Target, the DUF3052 domain-containing protein of Streptomyces longisporoflavus: MSETARQASSGRDLAERLGFEPSQTVLVFGRGGECDQALRASIEEVTGAEVVNEEYADAVDVVLLWWRRDDGDLRDTLTRAKESLADGGRIWLLTPKVEHDGYVDPSEINDSGQAAGLGQTSSITLTRNWLAACLQPPAVM

Starting antibody Fv (chains H: and L:, each numbered sequentially; target residues take no prefix): VH: QVQLQQSGAELVRPGTSVKVSCKASGYNFSKFAIEWIKQRPGQGLEWIGVIYPGDGSTNYNEKFRVKATLTADKSSSTAYMQLSSLTSDDSAVYFCARAPFMYWGQGTLVTVSA VL: DIVMTQAAPSVPVTPGESVSISCRSSKSLLSDLGINYLFWFLQRPGQSPQVLIYRASKRFSGVPDRFSGSGSGTAFTLRISRVEAEDVGVYYCMQDLELPFTFGSGTRLEIK

Here is the predicted structure of the unmutated complex.
Amino acid sequence: MSETARQASSGRDLAERLGFEPSQTVLVFGRGGECDQALRASIEEVTGAEVVNEEYADAVDVVLLWWRRDDGDLRDTLTRAKESLADGGRIWLLTPKVEHDGYVDPSEINDSGQAAGLGQTSSITLTRNWLAACLQPPAVM
Amino acid sequence: QVQLQQSGAELVRPGTSVKVSCKASGYNFSKFAIEWIKQRPGQGLEWIGVIYPGDGSTNYNEKFRVKATLTADKSSSTAYMQLSSLTSDDSAVYFCARAPFMYWGQGTLVTVSA
Amino acid sequence: DIVMTQAAPSVPVTPGESVSISCRSSKSLLSDLGINYLFWFLQRPGQSPQVLIYRASKRFSGVPDRFSGSGSGTAFTLRISRVEAEDVGVYYCMQDLELPFTFGSGTRLEIK
């Protein structure tokens, strides 16, 4: 991600909106949207680490999951994403806004998350085209 | 247990080059960037640049673009900084740090003496 | 380049009391999203710098809560309450808004 090393300030908004912190490790699932490279660069500037792909063997702090309604079974994908999380980790599920193809109904996000053992803790508008929902396992207690 | 261990002090003559090493352990070296920082005796800190060991990409403070060359060897989990055409102004302690500045090496003193 | 100014080169303090260290930047460090891109470091004698505060006010893991950061835009303050002997050293601010990252000149904390 050579271009991310040259950007320090305005490139960090996307990672800021998603609450990334220094030293967090991040795994990306799914086919990214048009802002995928900007988001990866933003994350790298905040965390200091390159984002990793599904072949990464170690647990990560955050999974970014790009998802559109027709991408298959959300429950199964969330279950697989959850397996990659370290304790206290979270999933950011990135879905198109309602006016775009592939929009995912909020009730489907909630239902699929619950079925995968995840609770939705927040939802934000990430860009003009994308929503982000934060999903987390219950506290380990 | 992230650790960055730097090479030992260097005493070198003007006009020569020196290469400082920074060996990383306790994490996946290829996935985290390494920053380099200069501290002159009795003075503050200056950011030199950063290297991403995964693809070798770098970004330099313009002040150091000609002076410093950053490299990394993934197989040894070691980052390097070479300083060229040394002058007395290059006498300093040099630090490596894992980006963004959360874990620091112990520093390497470079003394340029005629 | 953004100039970081720490006007006081040293600050004396009596153990157990509080002290504040100031830092100013030549350009606002506040993003459109309300984030200030400012670090505070402590360098104890003979040691490398260690991070205390990032984003002007967030404490790094393991840093005691007697260290707090405040301020916004171009003016920032590090406050140390109930100062202990181990807090002796030089405190640096640094901006990470834009390249090249730049440090203040440092403020030495001295026990009197």

All structures here, and all gains, losses and unchanged outcomes, are computed estimates rather than measurements.

## Candidate 1

L:I35K puts a positive charge in CDR-L1, where isoleucine rests against E16. The result is a predicted loss, and the starting Fv remains the working design. No reliable pose emerges. Although lysine could pair with glutamate, this spot may depend more on nonpolar packing.

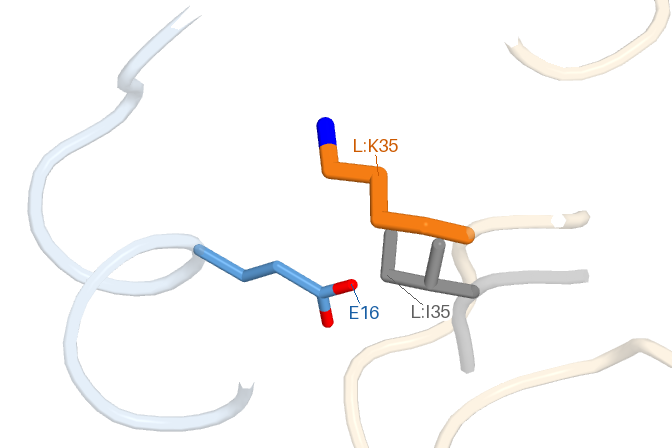
L:I35K beside E16, with the old side chain gray, the new one orange and target residues blue. Each close-up shows one of several predicted models, with close polar atoms joined by dashes; some don't hold up in repeat predictions, and the text doesn't count them.

## Candidate 2

H:D55Q removes a CDR-H2 charge close to the like-charged E50, while H:Y103F changes a CDR-H3 tyrosine that grazes S23. This candidate is expected to be a weaker binder and is dropped. Its placement is uncertain, so contacts cannot explain why relieving an apparent repulsion is not enough.

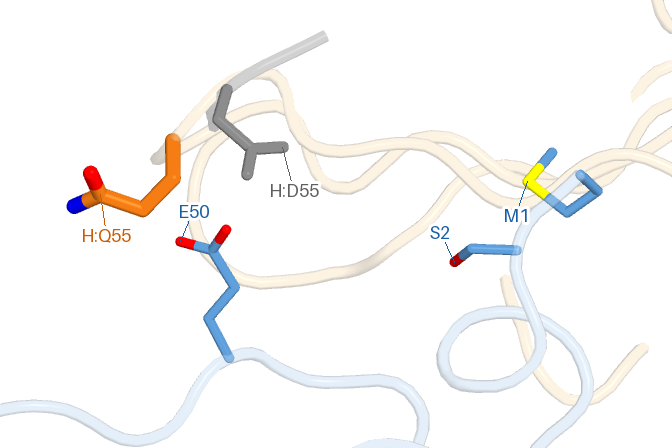
H:D55Q with target M1, S2 and E50.

## Candidate 3

H:A33Q lengthens a CDR-H1 residue whose backbone hydrogen-bonds to that of G48. The modelled interface improves greatly, making this the working design.

The pose shifts, and glutamine itself only brushes R6. H:N28 now hydrogen-bonds to E50, H:K31 trades its E50 backbone bond for a salt bridge with E44, and H:F32 meets E44. H:P100 leaves P22, and L:L33 leaves D13. The benefit may come from this rearrangement more than from any direct glutamine contact.

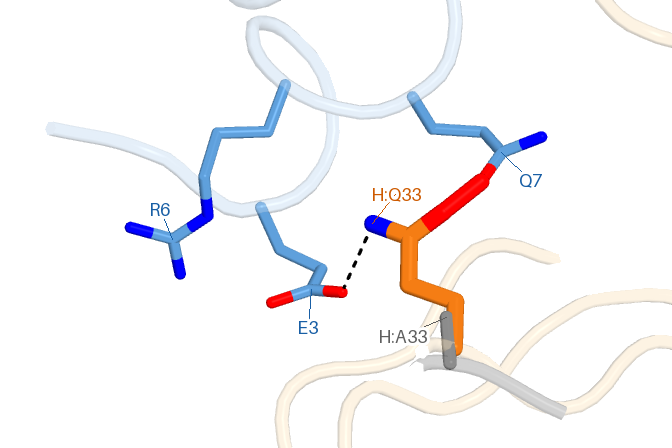
H:A33Q near E3, R6 and Q7, with the old binder overlaid on the new pose.

## Candidate 4

H:Y52R replaces a CDR-H2 tyrosine lying against E3, and H:P100M a CDR-H3 proline that skims E45, V46 and G48. L:D32S alters a CDR-L1 residue without lasting target contact. A predicted gain follows, and all three are kept.

Arginine forms salt bridges with E3, E44 and E50, methionine nestles against R6, P22, V46, T47 and G48, and serine stays unengaged. H:K31 exchanges its E44 bridge for its original E50 backbone bond. Charge matching and fuller packing probably help, though no replacement is isolated here.

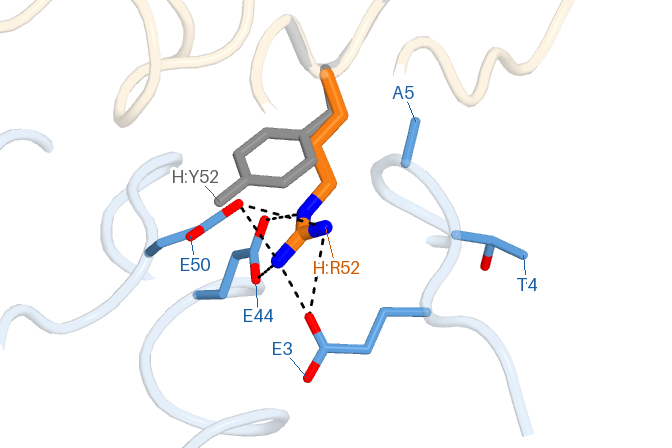
H:Y52R among E3, A5, E44 and E50, with the old binder overlaid on the new pose.

## Candidate 5

H:D55P replaces an aspartate in faint contact with S2 and E3. L:Y54Q replaces a framework tyrosine that hydrogen-bonds to E21 and leans on P22. The predicted loss is large, and neither is kept. No dependable pose is found; losing the ring against P22 or constraining CDR-H2 with proline could each be responsible.

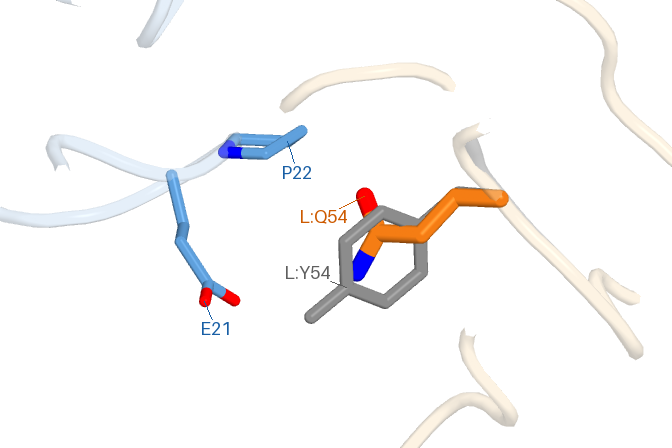
L:Y54Q by E21 and P22, with the candidate overlaid on the earlier pose.

## Candidate 6

L:Y37E replaces a CDR-L1 tyrosine that lies against R12 and E16 and hydrogen-bonds to the latter. The modelled interface deteriorates sharply, so tyrosine stays.

In a shifted pose, both L:E37 and L:D96 form salt bridges with R12, but the new glutamate sits near E16, and heavy-chain packing against S23, E50 and V52 is lost. Repulsion and the missing ring likely outweigh the added bridges.

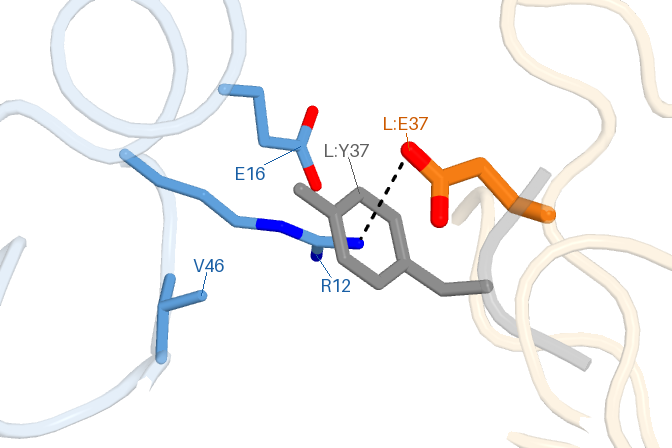
L:Y37E with R12, E16 and V46.

## Candidate 7

H:Q33V removes a glutamine that now touches A5 and R6 and hydrogen-bonds to E44 and the backbones of R6 and G48. H:M100F replaces the methionine contacting R6, P22 and V46 to G48. Predicted binding is about the same, and the working design stands.

Valine sits against G48 and keeps only that backbone bond, while phenylalanine retains methionine's contacts and adds E45. Both may be tolerated, or extra packing may offset lost hydrogen bonds.

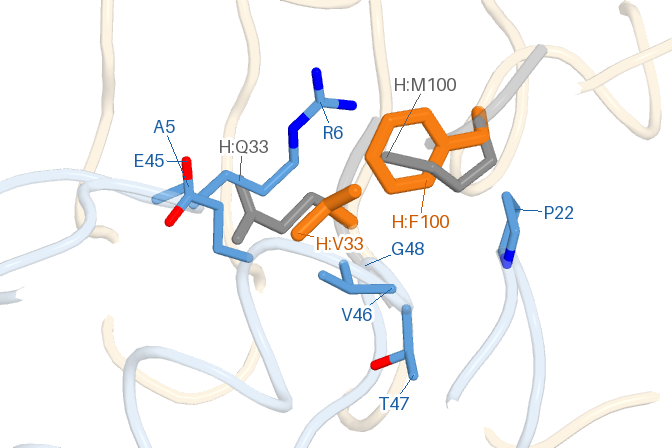
H:M100F and H:Q33V amid A5, R6, P22 and E45 to G48.

## Candidate 8

L:S31G removes a CDR-L1 hydroxyl bonded to E16, and L:Y54D replaces the tyrosine at E21 and P22. L:L97F changes a CDR-L3 residue whose backbone bonds to R12. The combination is expected to be a much weaker binder and is discarded. It cannot be placed reliably. Aspartate beside E21 is a plausible cause, but the three effects are inseparable.

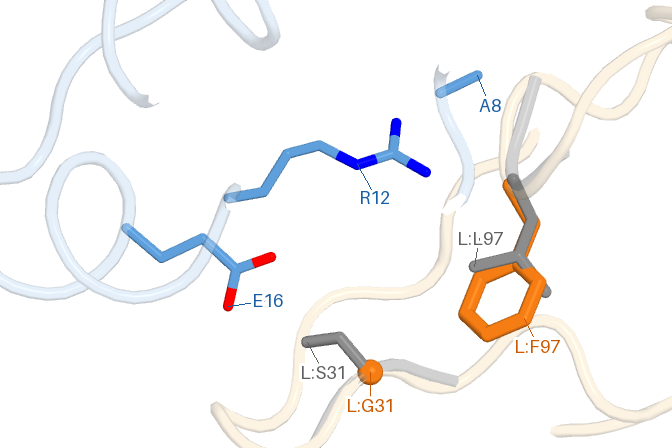
L:L97F and L:S31G near A8, R12 and E16, with the candidate overlaid on the earlier pose.

## Candidate 9

H:R52S shortens and neutralizes the residue that touches A5 and bridges E3, E44 and E50. This single replacement brings a large predicted loss, so arginine remains. No trustworthy pose results, suggesting that a long, positive side chain in this acidic cluster anchors the complex.

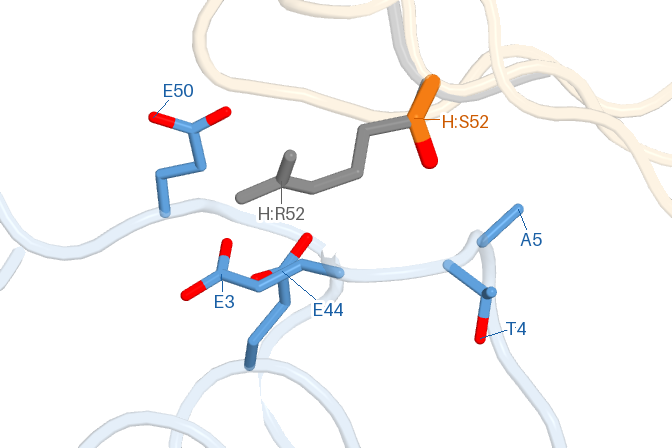
H:R52S facing E3, A5, E44 and E50, with the candidate overlaid on the earlier pose.

## Candidate 10

L:S31D changes the serine bonded to E16, and L:L33M the CDR-L1 leucine resting on D13 and E16. The modelled interface deteriorates markedly, and both are set aside. The pose is unresolved. Aspartate probably repels E16, although methionine may also fit less well than leucine.

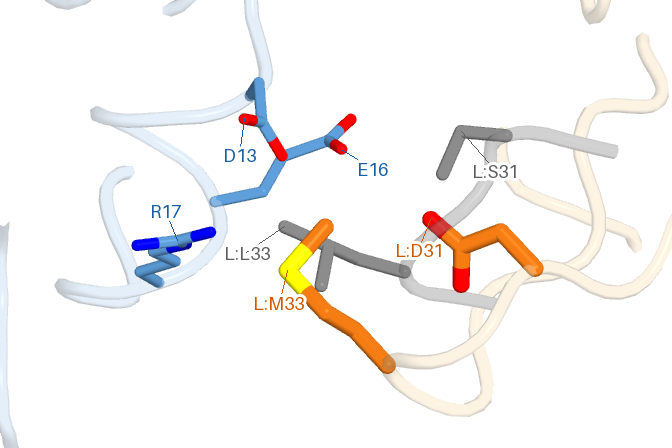
L:L33M and L:S31D alongside D13, E16 and R17.

## Candidate 11

H:A99D introduces a carboxylate in CDR-H3, where alanine sits against G48. A much weaker binder is expected, and alanine is retained. With no credible pose, the likely explanation is that this close approach offers neither room nor enough water for a charged group.

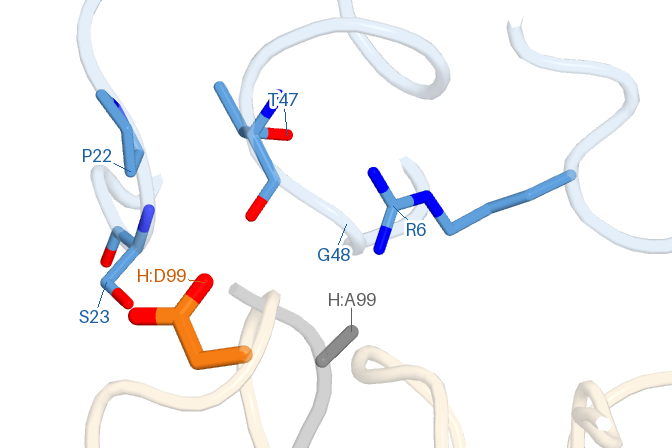
H:A99D near R6, P22, S23, T47 and G48, with the candidate overlaid on the earlier pose.

## Candidate 12

In CDR-H1, H:N28S shortens an asparagine lying against Y56. H:K31I replaces a lysine that touches E50 and V52, holding E50 by a salt bridge and a backbone hydrogen bond. The predicted gain is large, and both join the working design.

Isoleucine keeps the backbone bond and covers E50, V52 and Y56, while serine only grazes Y56. Nonpolar packing seems to suit this patch better than the salt bridge, though the serine may contribute too.

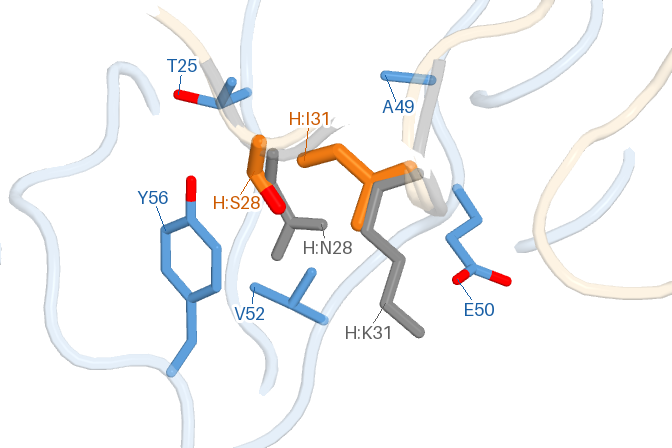
H:K31I and H:N28S with T25, A49, E50, V52 and Y56.

## Candidate 13

L:R55G removes a CDR-L2 arginine that bonds to the F20 backbone and lies along E21. L:D96E extends a CDR-L3 residue whose backbone bonds to R12. Together they give a heavy predicted loss and are dropped. No clear pose emerges. Losing arginine beside the acidic E21 is a likely cost, but glutamate could share the blame.

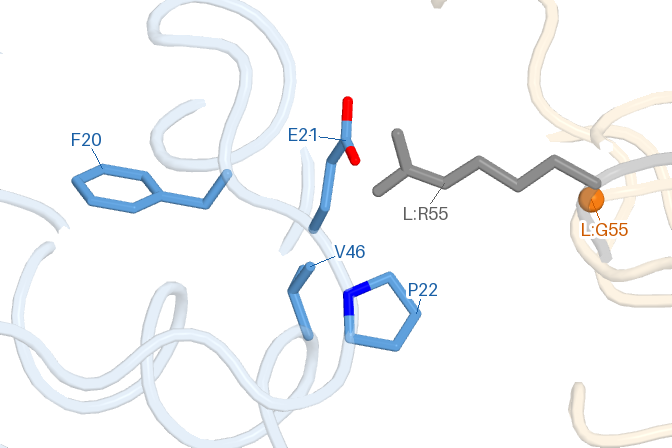
L:R55G next to F20, E21, P22 and V46.

## Candidate 14

H:Q33V again removes the glutamine bonded to R6, E44 and G48. H:S57T changes a CDR-H2 serine touching T4 and bonded to the A5 backbone, and L:F101L a CDR-L3 ring against R6 and A8. The modelled interface deteriorates severely, so none is kept.

Valine holds only G48, threonine loses the A5 bond, leucine reaches only R6, and H:D55 ends up near the like-charged E50. Since valine appeared in the neutral candidate 7, the cause may be a cumulative loosening around T4 to A8.

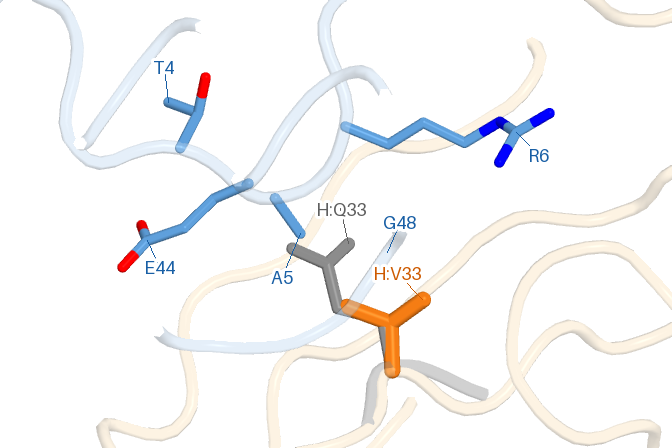
H:Q33V with T4, A5, R6, E44 and G48.

## Candidate 15

H:S57G strips the serine at T4 and A5, while L:Y37K replaces the tyrosine at R12 and E16. This pair is expected to make a far weaker binder and is not adopted. Its pose is uncertain. Alongside candidate 6, it suggests that either charge at L:37 meets a like-charged neighbor, though glycine may also hurt.

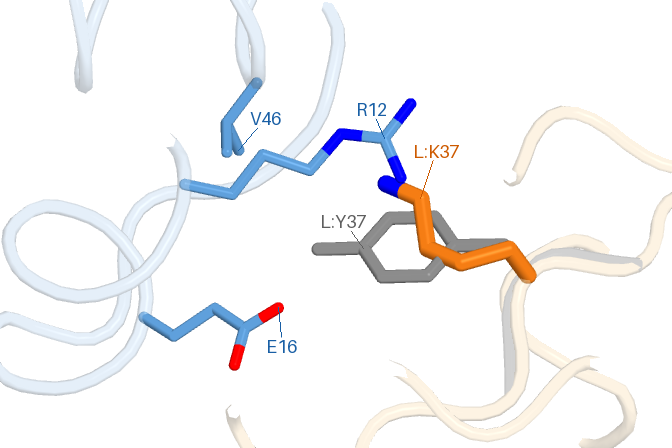
L:Y37K near R12, E16 and V46, with the candidate overlaid on the earlier pose.

## Candidate 16

L:S31L replaces the serine bonded to E16, and L:F101M the phenylalanine against R6 and A8. A large predicted loss leaves the working design unchanged.

Neither new residue holds a steady contact. The pose moves, separating H:F32 from T25, H:M100 from T47 and H:M102 from P22. One or both original residues may therefore help seat the heavy chain.

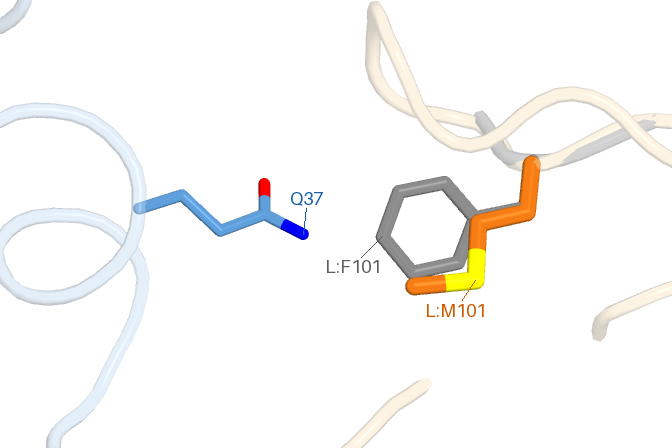
L:F101M and target Q37, with the old binder overlaid on the new pose.

## Candidate 17

H:I31N replaces the isoleucine covering E50, V52 and Y56, H:R52P the arginine bridging E44 and E50, and H:S57R the serine at T4 and A5. The modelled interface deteriorates greatly, and all three are rejected.

Asparagine keeps only the E50 backbone bond, while proline and the new arginine find no lasting partner. A nearby positive charge apparently cannot stand in for H:R52 in this combination.

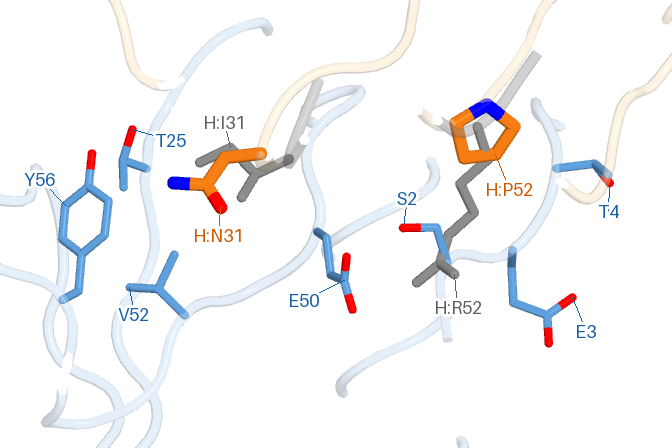
H:I31N and H:R52P with E3, T4, T25, E50, V52 and Y56.

## Final design

Candidate 12 is the best overall and is expected to be a far stronger binder than the start. It carries H:N28S, H:K31I, H:A33Q, H:Y52R, H:P100M and L:D32S.

Sequence: VH: QVQLQQSGAELVRPGTSVKVSCKASGYSFSIFQIEWIKQRPGQGLEWIGVIRPGDGSTNYNEKFRVKATLTADKSSSTAYMQLSSLTSDDSAVYFCARAMFMYWGQGTLVTVSA VL: DIVMTQAAPSVPVTPGESVSISCRSSKSLLSSLGINYLFWFLQRPGQSPQVLIYRASKRFSGVPDRFSGSGSGTAFTLRISRVEAEDVGVYYCMQDLELPFTFGSGTRLEIK

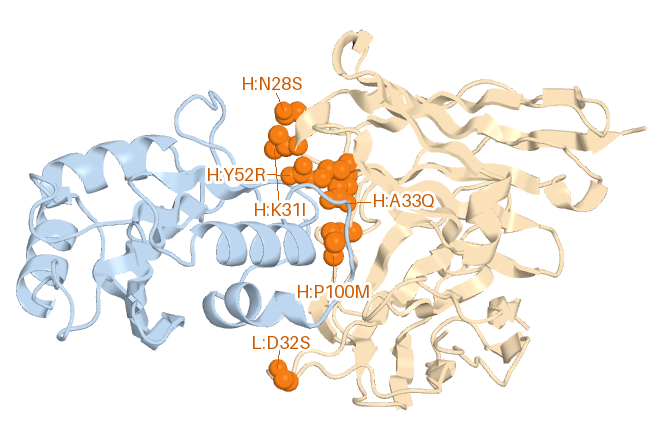
The final complex, with the target pale blue, the binder pale orange and side chains that differ from the start as orange spheres.

## What the predictions favor

On the heavy chain, the predictions favor arginine at H:52, facing E44 and E50, and glutamine over alanine at H:33, where it ends up bonded to R6 and E44. Single replacements support both. Combined replacements point to a branched nonpolar side chain at H:31 against V52 and Y56, a bulky hydrophobic one at H:100 over P22 and V46 to G48, and serine at H:57 beside A5.

On the light chain, they favor the original contacts: neutral hydrogen-bond donors L:S31 and L:Y37 at E16, nonpolar L:L33 and L:I35 alongside, L:Y54 and L:R55 around F20 to P22, and aromatic L:F101 against R6 and A8. Of these, only L:35 and L:37 are tested alone.

The predictions disfavor acidic replacements beside E16 or E21, a charge in place of the snug H:A99 or L:I35, and the loss of contacting light-chain rings. A new charge looks most promising where its neighbors are consistently opposite in sign, as at H:52, and is best avoided where they are mixed, as between R12 and E16.